Designing a minibinder against a Pseudomonas ASCH domain-containing protein

The site on this Pseudomonas ASCH domain-containing protein posed a familiar chemical problem: nonpolar side chains lay interspersed with acidic ones. A binder had to cover the former without stripping water from charged groups and leaving them unpaired. The effects described here came from structure prediction, as did the structures, and no binding was measured.

Target sequence: MVAFNFMARFAPSVEDGTKRQTIRAAGKRRPPRRGEQLQLYTGMRTRNCRLLRTAPCKAVYPIAMDLAARRVRVQTGDVMGELDAEEVNHLAQADGFATAADFFEYFAATHGQTFAGHLIEWEV

Starting minibinder, 66 residues: LEKLKKEILKKFAKLPEYKAFLKSDRGEFLHIKLKFAKSKEEIRKIFLQMAEVMGLSEEEFERIIQ

Structure prediction before any mutation:
């Protein structure tokens, strides 16, 4: 059972099922595994904490981004493949951003020029 | 467009190579690309790549999707 917190801006789309994925930086916590139950919250560690959705993890893919060049690579087993620009735009929208520009600016503000982590998807 | 993806996938599912393709690393990556494809041209290009991985000729691919 794995819990994820979402900023208030993403909470409505997580709750209604239109946002079905999140991108999280690699860190000390292991990523979830396919089939694990995810608990998706907003306002964790506050009095406004609310469970948005519980859902099984559908997929987890290592993801690497060159935030300055706006390039995205996704790993499936031994394949490291790059998304084209149109696919990147649609990935950004699926992640809850209006534009790819907003998506990359958001990640660059906290990660600088490069990002390494996981694309995590859940069933709705 | 999601109906188009589903229709072509149903046709591909009848191929004997499809089960092995689904388990492959390349097949999984191509399905990620397909998820984010939003135009007929993009969808067609991705399915052609899938057909190539499964060993189909371009002519066999064209027959399947017609």

The binder began with its third helix lying across the target's strands and reaching the helix that carries target E86, E87 and H90. A loop and the fourth helix of the binder continued along that edge. Each trial made one or more replacements in the incumbent, the best binder so far, and was compared with it.

1. D25N was predicted to be neutral, so the starting design remained the incumbent. In the third helix, binder D25 lay against target T76, G77 and V79, hydrogen-bonding to T76 and the backbone of D78. The similarly shaped asparagine kept that packing and still bonded to both residues. It also removed a negative charge beside D78, but any repulsion there had apparently cost little.

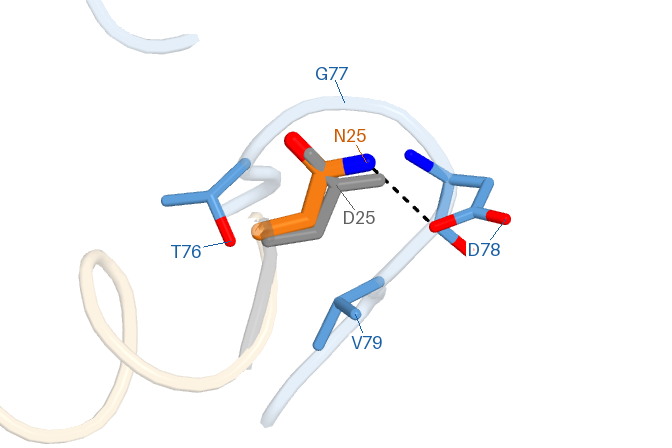
D25N beside target T76, G77, D78 and V79, with the old side chain gray, the new one orange and the target's residues blue. The close-ups each come from a single predicted structure, whose polar contacts are dashed; some don't hold up in repeat predictions, and the text doesn't count them.

2. L1M + E28R + F36Y was predicted to boost binding greatly and became the incumbent. Binder F36, in the third helix, had rested on target E87, H90 and L91, with a backbone hydrogen bond to H90. Tyrosine preserved all this and added a hydrogen bond to target Q21, as its hydroxyl allows. Binder R28 still touched target T76 but gave up the glutamate's salt bridge to R34 and its contacts with Y61. Position 1 had no lasting contact either way, while binder S39 gained a backbone hydrogen bond to target E86. The tyrosine offered the most plausible explanation, although it was not tested alone.

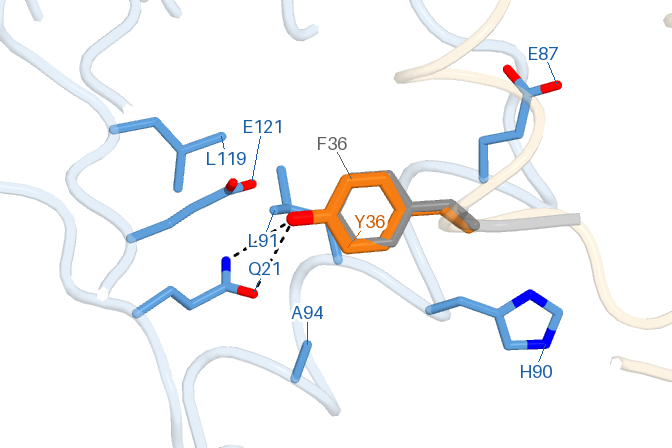
F36Y among target Q21, E87, H90, L91, A94, L119 and E121.

3. With I46T, computed binding went up, and the variant was carried forward. Isoleucine and threonine alike only grazed target E87 from the fourth helix, so direct contact did not explain the gain. Elsewhere, binder K35 acquired a hydrogen bond to target Q21, binder S39 lost its bonding to target E86, and binder E42 was no longer close to the like charge of target E87. The smaller residue may have let the helices settle differently.

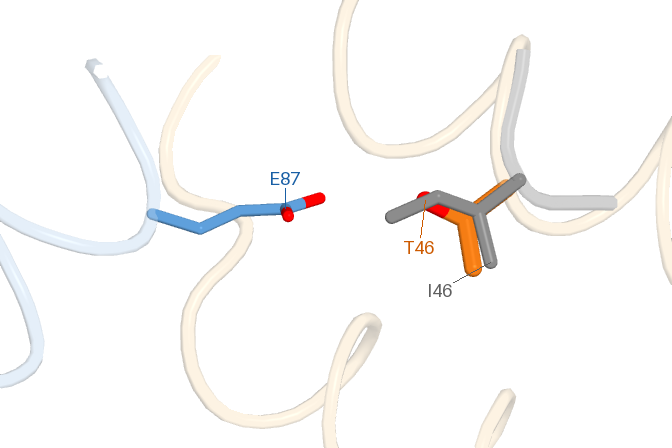
I46T next to target E87.

4. R26Y + Y36I + E42Q was much less likely to bind, by the model, and was discarded. Binder Y26 leaned more fully on target V79 than arginine had, and Q42 hydrogen-bonded to target H90. However, binder I36, though it touched target L83, lost the tyrosine's contact with L91 and its hydrogen bonds to Q21 and H90. Binder K35 switched from target Q21 to Y61, and binder F29 left target E82. A short, branched side chain probably could not stand in for the ring, but the other replacements may have contributed.

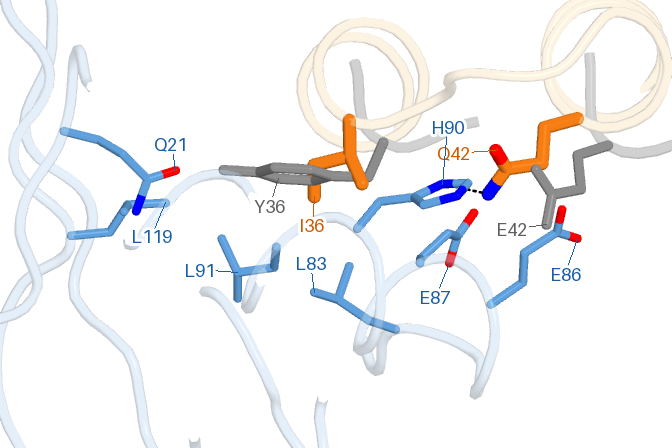
Y36I and E42Q with target Q21, L83, E86, E87, H90 and L91.

5. I32E + Y36V was predicted to be strongly deleterious and was dropped. The model could not place this variant reliably, so only the old contacts could guide interpretation. Binder I32 had lain against the ring of target Y61, where a carboxylate would probably pay to shed its water. Valine at binder position 36 lacked both the reach and the hydroxyl of tyrosine.

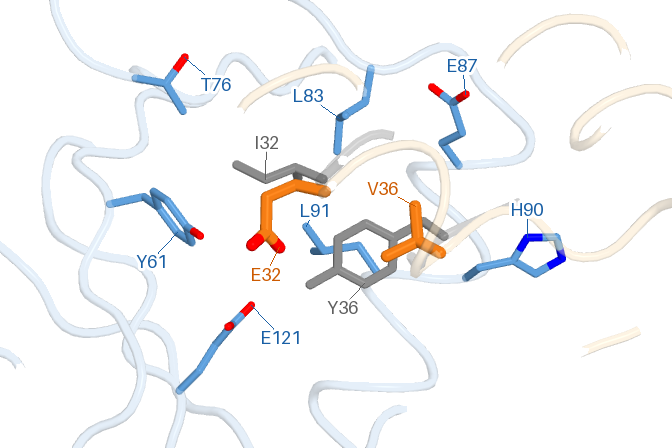
I32E and Y36V laid onto the earlier design's pose, near target Y61, E87, H90 and L91.

6. D25E + I32H was predicted to diminish binding sharply, leaving the incumbent in place. No dependable binding arrangement emerged. The longer glutamate may have fitted poorly against the target's G77–D78 loop, while histidine put a polar ring where isoleucine had covered target Y61. Either could have been responsible.

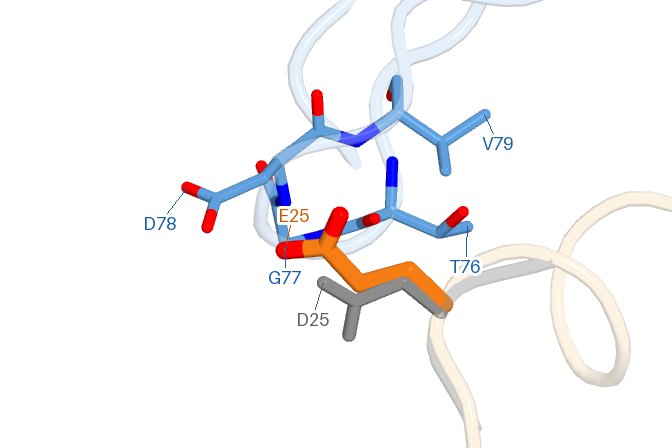
D25E superimposed on the earlier design's pose, beside target T76, G77, D78 and V79.

7. For R28Y + E42D, computed binding fell steeply, and neither replacement was kept. The variant's position on the target was uncertain. Binder R28 had rested on target T76, where a rigid ring might be harder to accommodate than a flexible chain. Aspartate at binder position 42 shortened the side chain while retaining the negative charge that had sat near target E86.

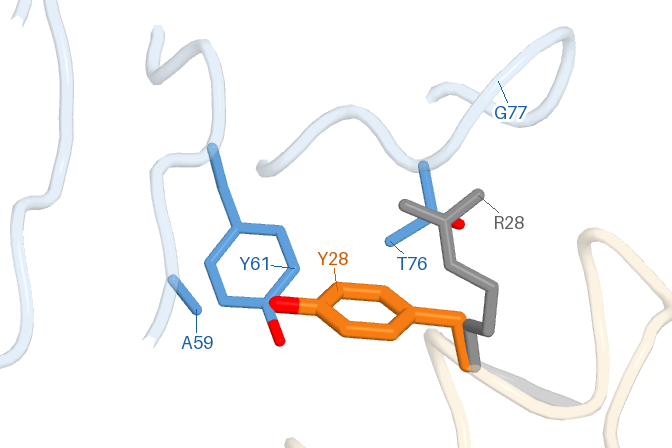
R28Y laid onto the earlier design's pose, with target A59, Y61, T76 and G77.

8. S39R + E42K was predicted to be beneficial and became the incumbent. Binder S39, in the loop before the fourth helix, had no persistent contact, whereas arginine reached target E86 and formed a salt bridge. Binder E42 had faced E86 with the same charge; lysine instead lay along target E86 and E87 and made salt bridges to D84 and E87. Complementing this acidic cluster probably accounted for the gain, though each replacement's share was unknown.

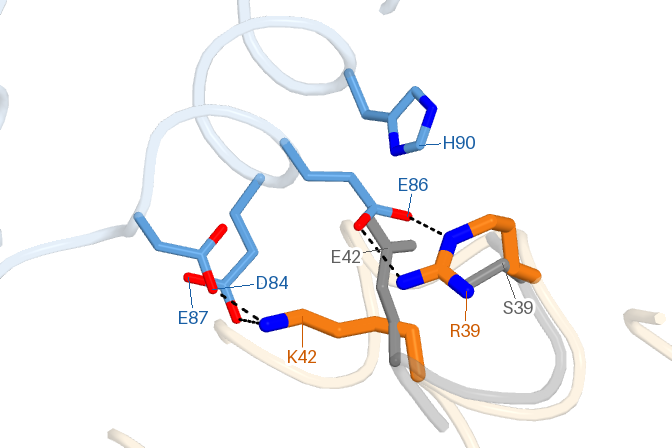
S39R and E42K with target D84, E86, E87 and H90.

9. R28A was predicted to be harmless but offered no gain, so arginine stayed. Alanine still touched target T76. The long chain and positive charge at binder position 28 therefore seemed dispensable.

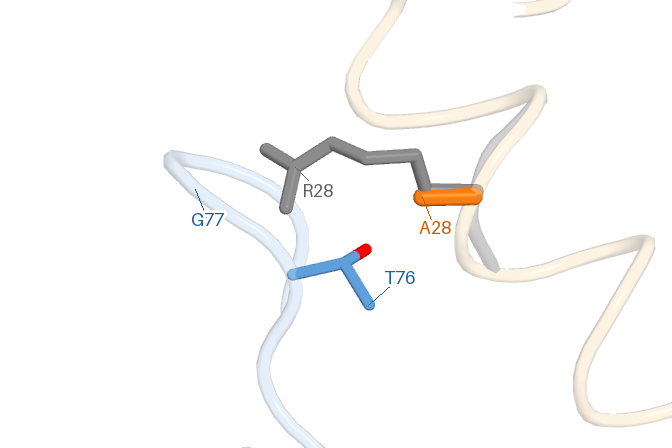
R28A beside target T76 and G77.

10. R28Y + K33I + K42R was far less likely to bind, by the model, and was set aside. It had no trustworthy placement. Isoleucine could not reproduce the salt bridge from binder K33 to target E87. Arginine kept the charge with which binder K42 had engaged target D84 and E87, but changed its geometry. Tyrosine at binder position 28 again accompanied a loss, without being isolated as the cause.

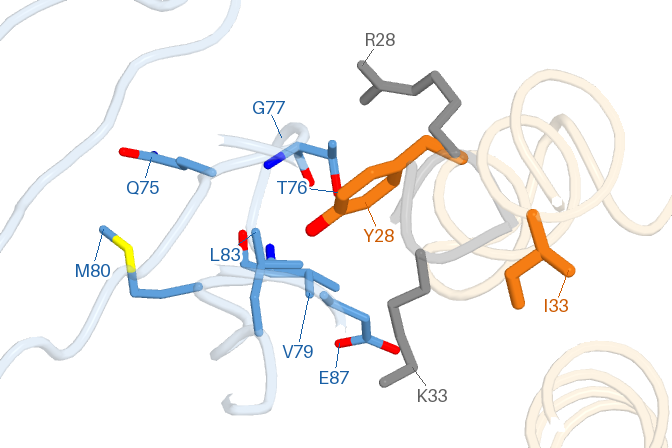
R28Y and K33I superimposed on the earlier design's pose, near target T76, V79, L83 and E87.

11. R28K left computed binding essentially unchanged, and the incumbent stood. Lysine rested on target T76 just as arginine and alanine had, reinforcing the inference that this contact asked little of the binder's side chain.

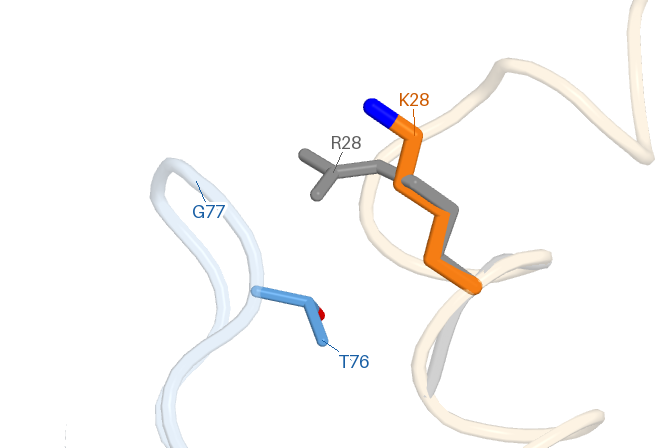
R28K next to target T76 and G77.

12. D25V + Y36F + K38N was predicted to be very harmful and was not retained. The model found no convincing way to seat it. Valine removed the polar side chain facing target D78, phenylalanine lacked a hydroxyl for target Q21, and asparagine shortened the binder loop residue that had lain on target H90. Since the starting design had docked with F36, the missing hydroxyl alone seemed an insufficient explanation.

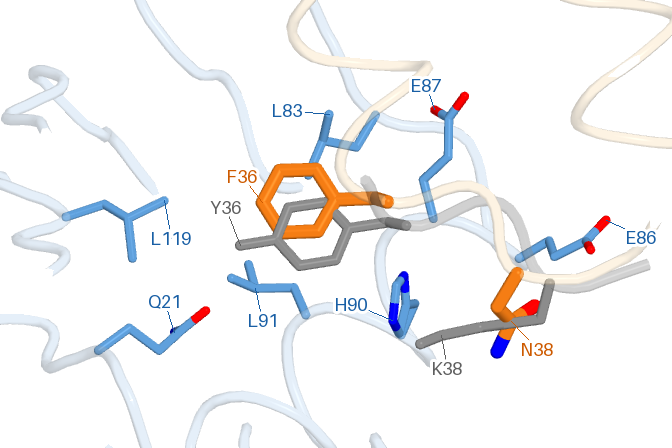
Y36F and K38N with target Q21, E86, E87, H90 and L91.

13. D25L + K42I sent computed binding far down and was rejected. With no reliable complex to inspect, the likely costs lay in what was removed. Leucine's side chain could not hydrogen-bond to the backbone of target D78, and isoleucine could not pair with target D84 or E87.

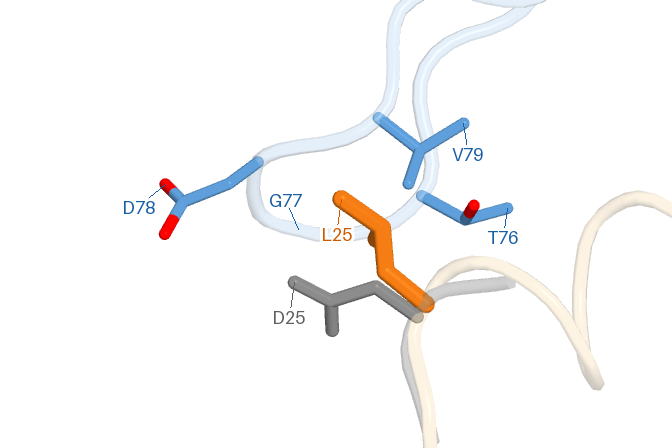
D25L laid onto the earlier design's pose, beside target T76, G77, D78 and V79.

14. R26L + K35F + Y36N was predicted to weaken binding severely, so the incumbent was kept. How it would dock was unresolved. Binder R26 had only brushed target V79, but binder K35 had made a salt bridge to target E121 and, like Y36, a hydrogen bond to Q21. Phenylalanine could supply neither of the lysine's bonds, and asparagine was probably too small to cover target H90 and L91.

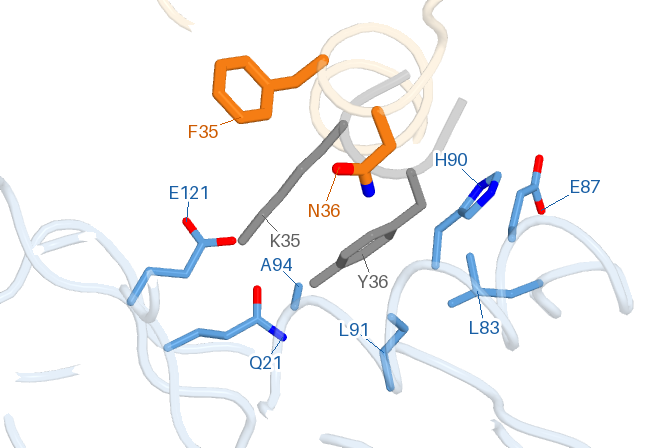
K35F and Y36N superimposed on the earlier design's pose, near target Q21, H90, L91 and E121.

15. D25L + K42Y was predicted to be highly deleterious and went no further. Again the model gave no firm placement. Tyrosine at binder position 42 could hydrogen-bond, but could not offset the charge of target D84 and E87. Because this trial shared D25L with trial 13, that replacement could equally have driven both losses.

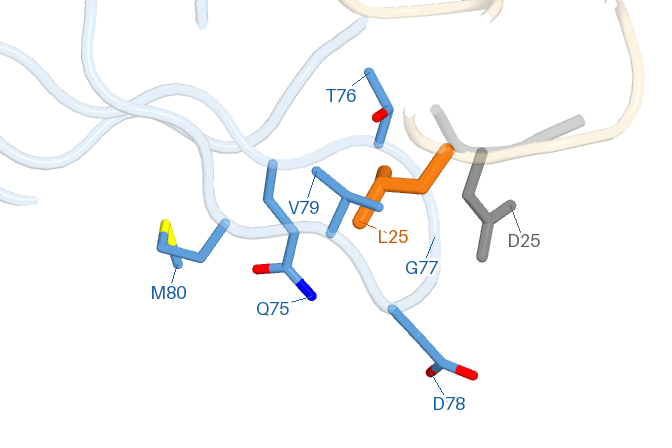
D25L laid onto the earlier design's pose, with target Q75, T76, G77, D78, V79 and M80.

16. I32M + Y36V was much less likely to bind, by the model, and was not adopted. Its binding mode was indeterminate. Unlike the glutamate in trial 5, methionine kept a nonpolar group available for target Y61, yet the outcome was similar. Suspicion thus fell on the shared loss of binder Y36, although position 32 might also have needed isoleucine's shape.

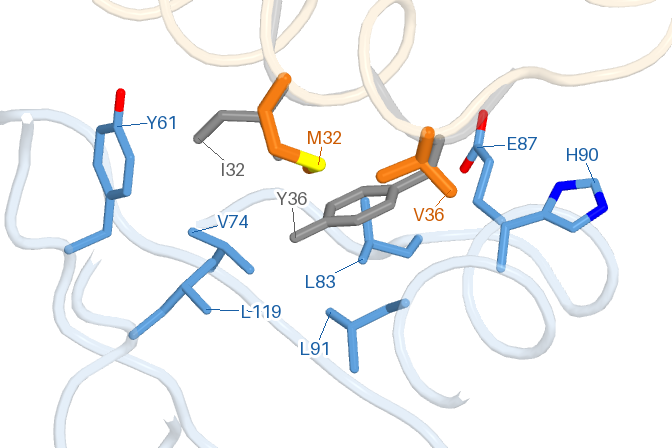
I32M and Y36V superimposed on the earlier design's pose, near target Y61, V74, E87, H90 and L91.

17. K33N + K35R was predicted to diminish binding greatly and was discarded. Binder N33 still touched target E87, but a hydrogen bond took the place of the salt bridge. Binder R35 kept the salt bridge to target E121, yet lost the bond to Q21 and approached the like charge of target K58. Binder F29 gained contact with target V74, apparently too little to compensate. Both lysines may have mattered, as even the charge-preserving replacement altered the partners.

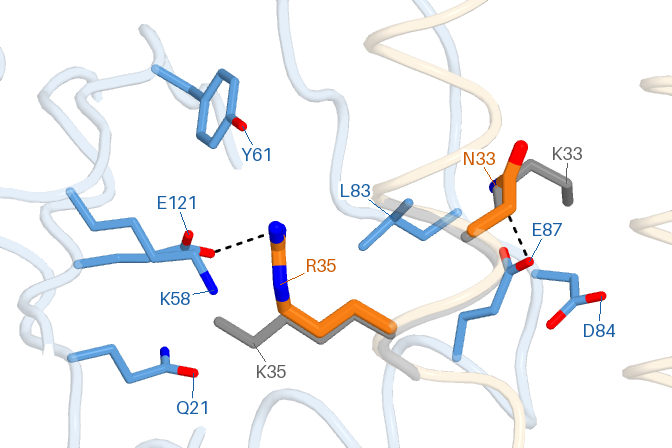
K33N and K35R with target Q21, K58, E87 and E121.

The best design overall came from trial 8 and carried L1M + E28R + F36Y + S39R + E42K + I46T. Its interface was modelled with confidence, and it was far more likely to bind than the starting design, by the model.

Final sequence: MEKLKKEILKKFAKLPEYKAFLKSDRGRFLHIKLKYAKRKEKIRKTFLQMAEVMGLSEEEFERIIQ

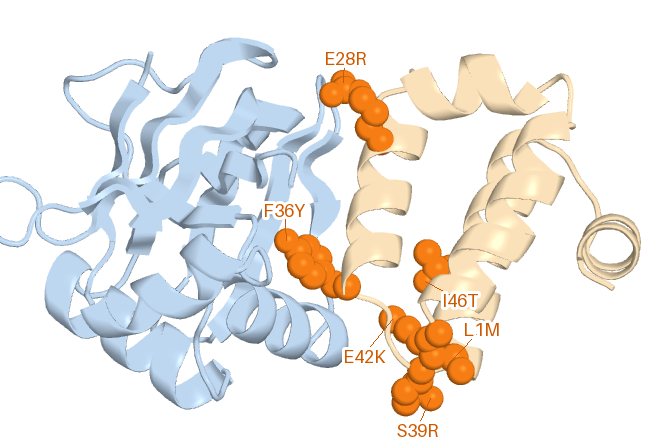
The final complex, with the target pale blue, the binder pale orange and side chains that differ from the start as orange spheres.

The predictions favored a nonpolar core bordered by well-placed charges. In the binder's third helix, F29, which was never replaced, covered target T76, V79 and L83, while I32 covered target Y61. Binder position 36 did best with tyrosine, whose ring lay on target H90 and L91 within hydrogen-bonding reach of Q21. Around these, the model favored binder K33, R39 and K42 against the target's D84, E86 and E87, with binder K35 linking target Q21 and E121 and binder K38 resting on target H90. Binder position 25 accepted a short polar residue, aspartate or asparagine; position 28 accepted arginine, lysine or alanine; and position 46 did better with threonine than isoleucine.

The changes to avoid were less certain, because every predicted loss involved several replacements. The model disfavored variants that removed the ring at binder position 36, replaced I32, put a longer or nonpolar residue at 25 or tyrosine at 28, or disturbed the lysines facing the target's carboxylates.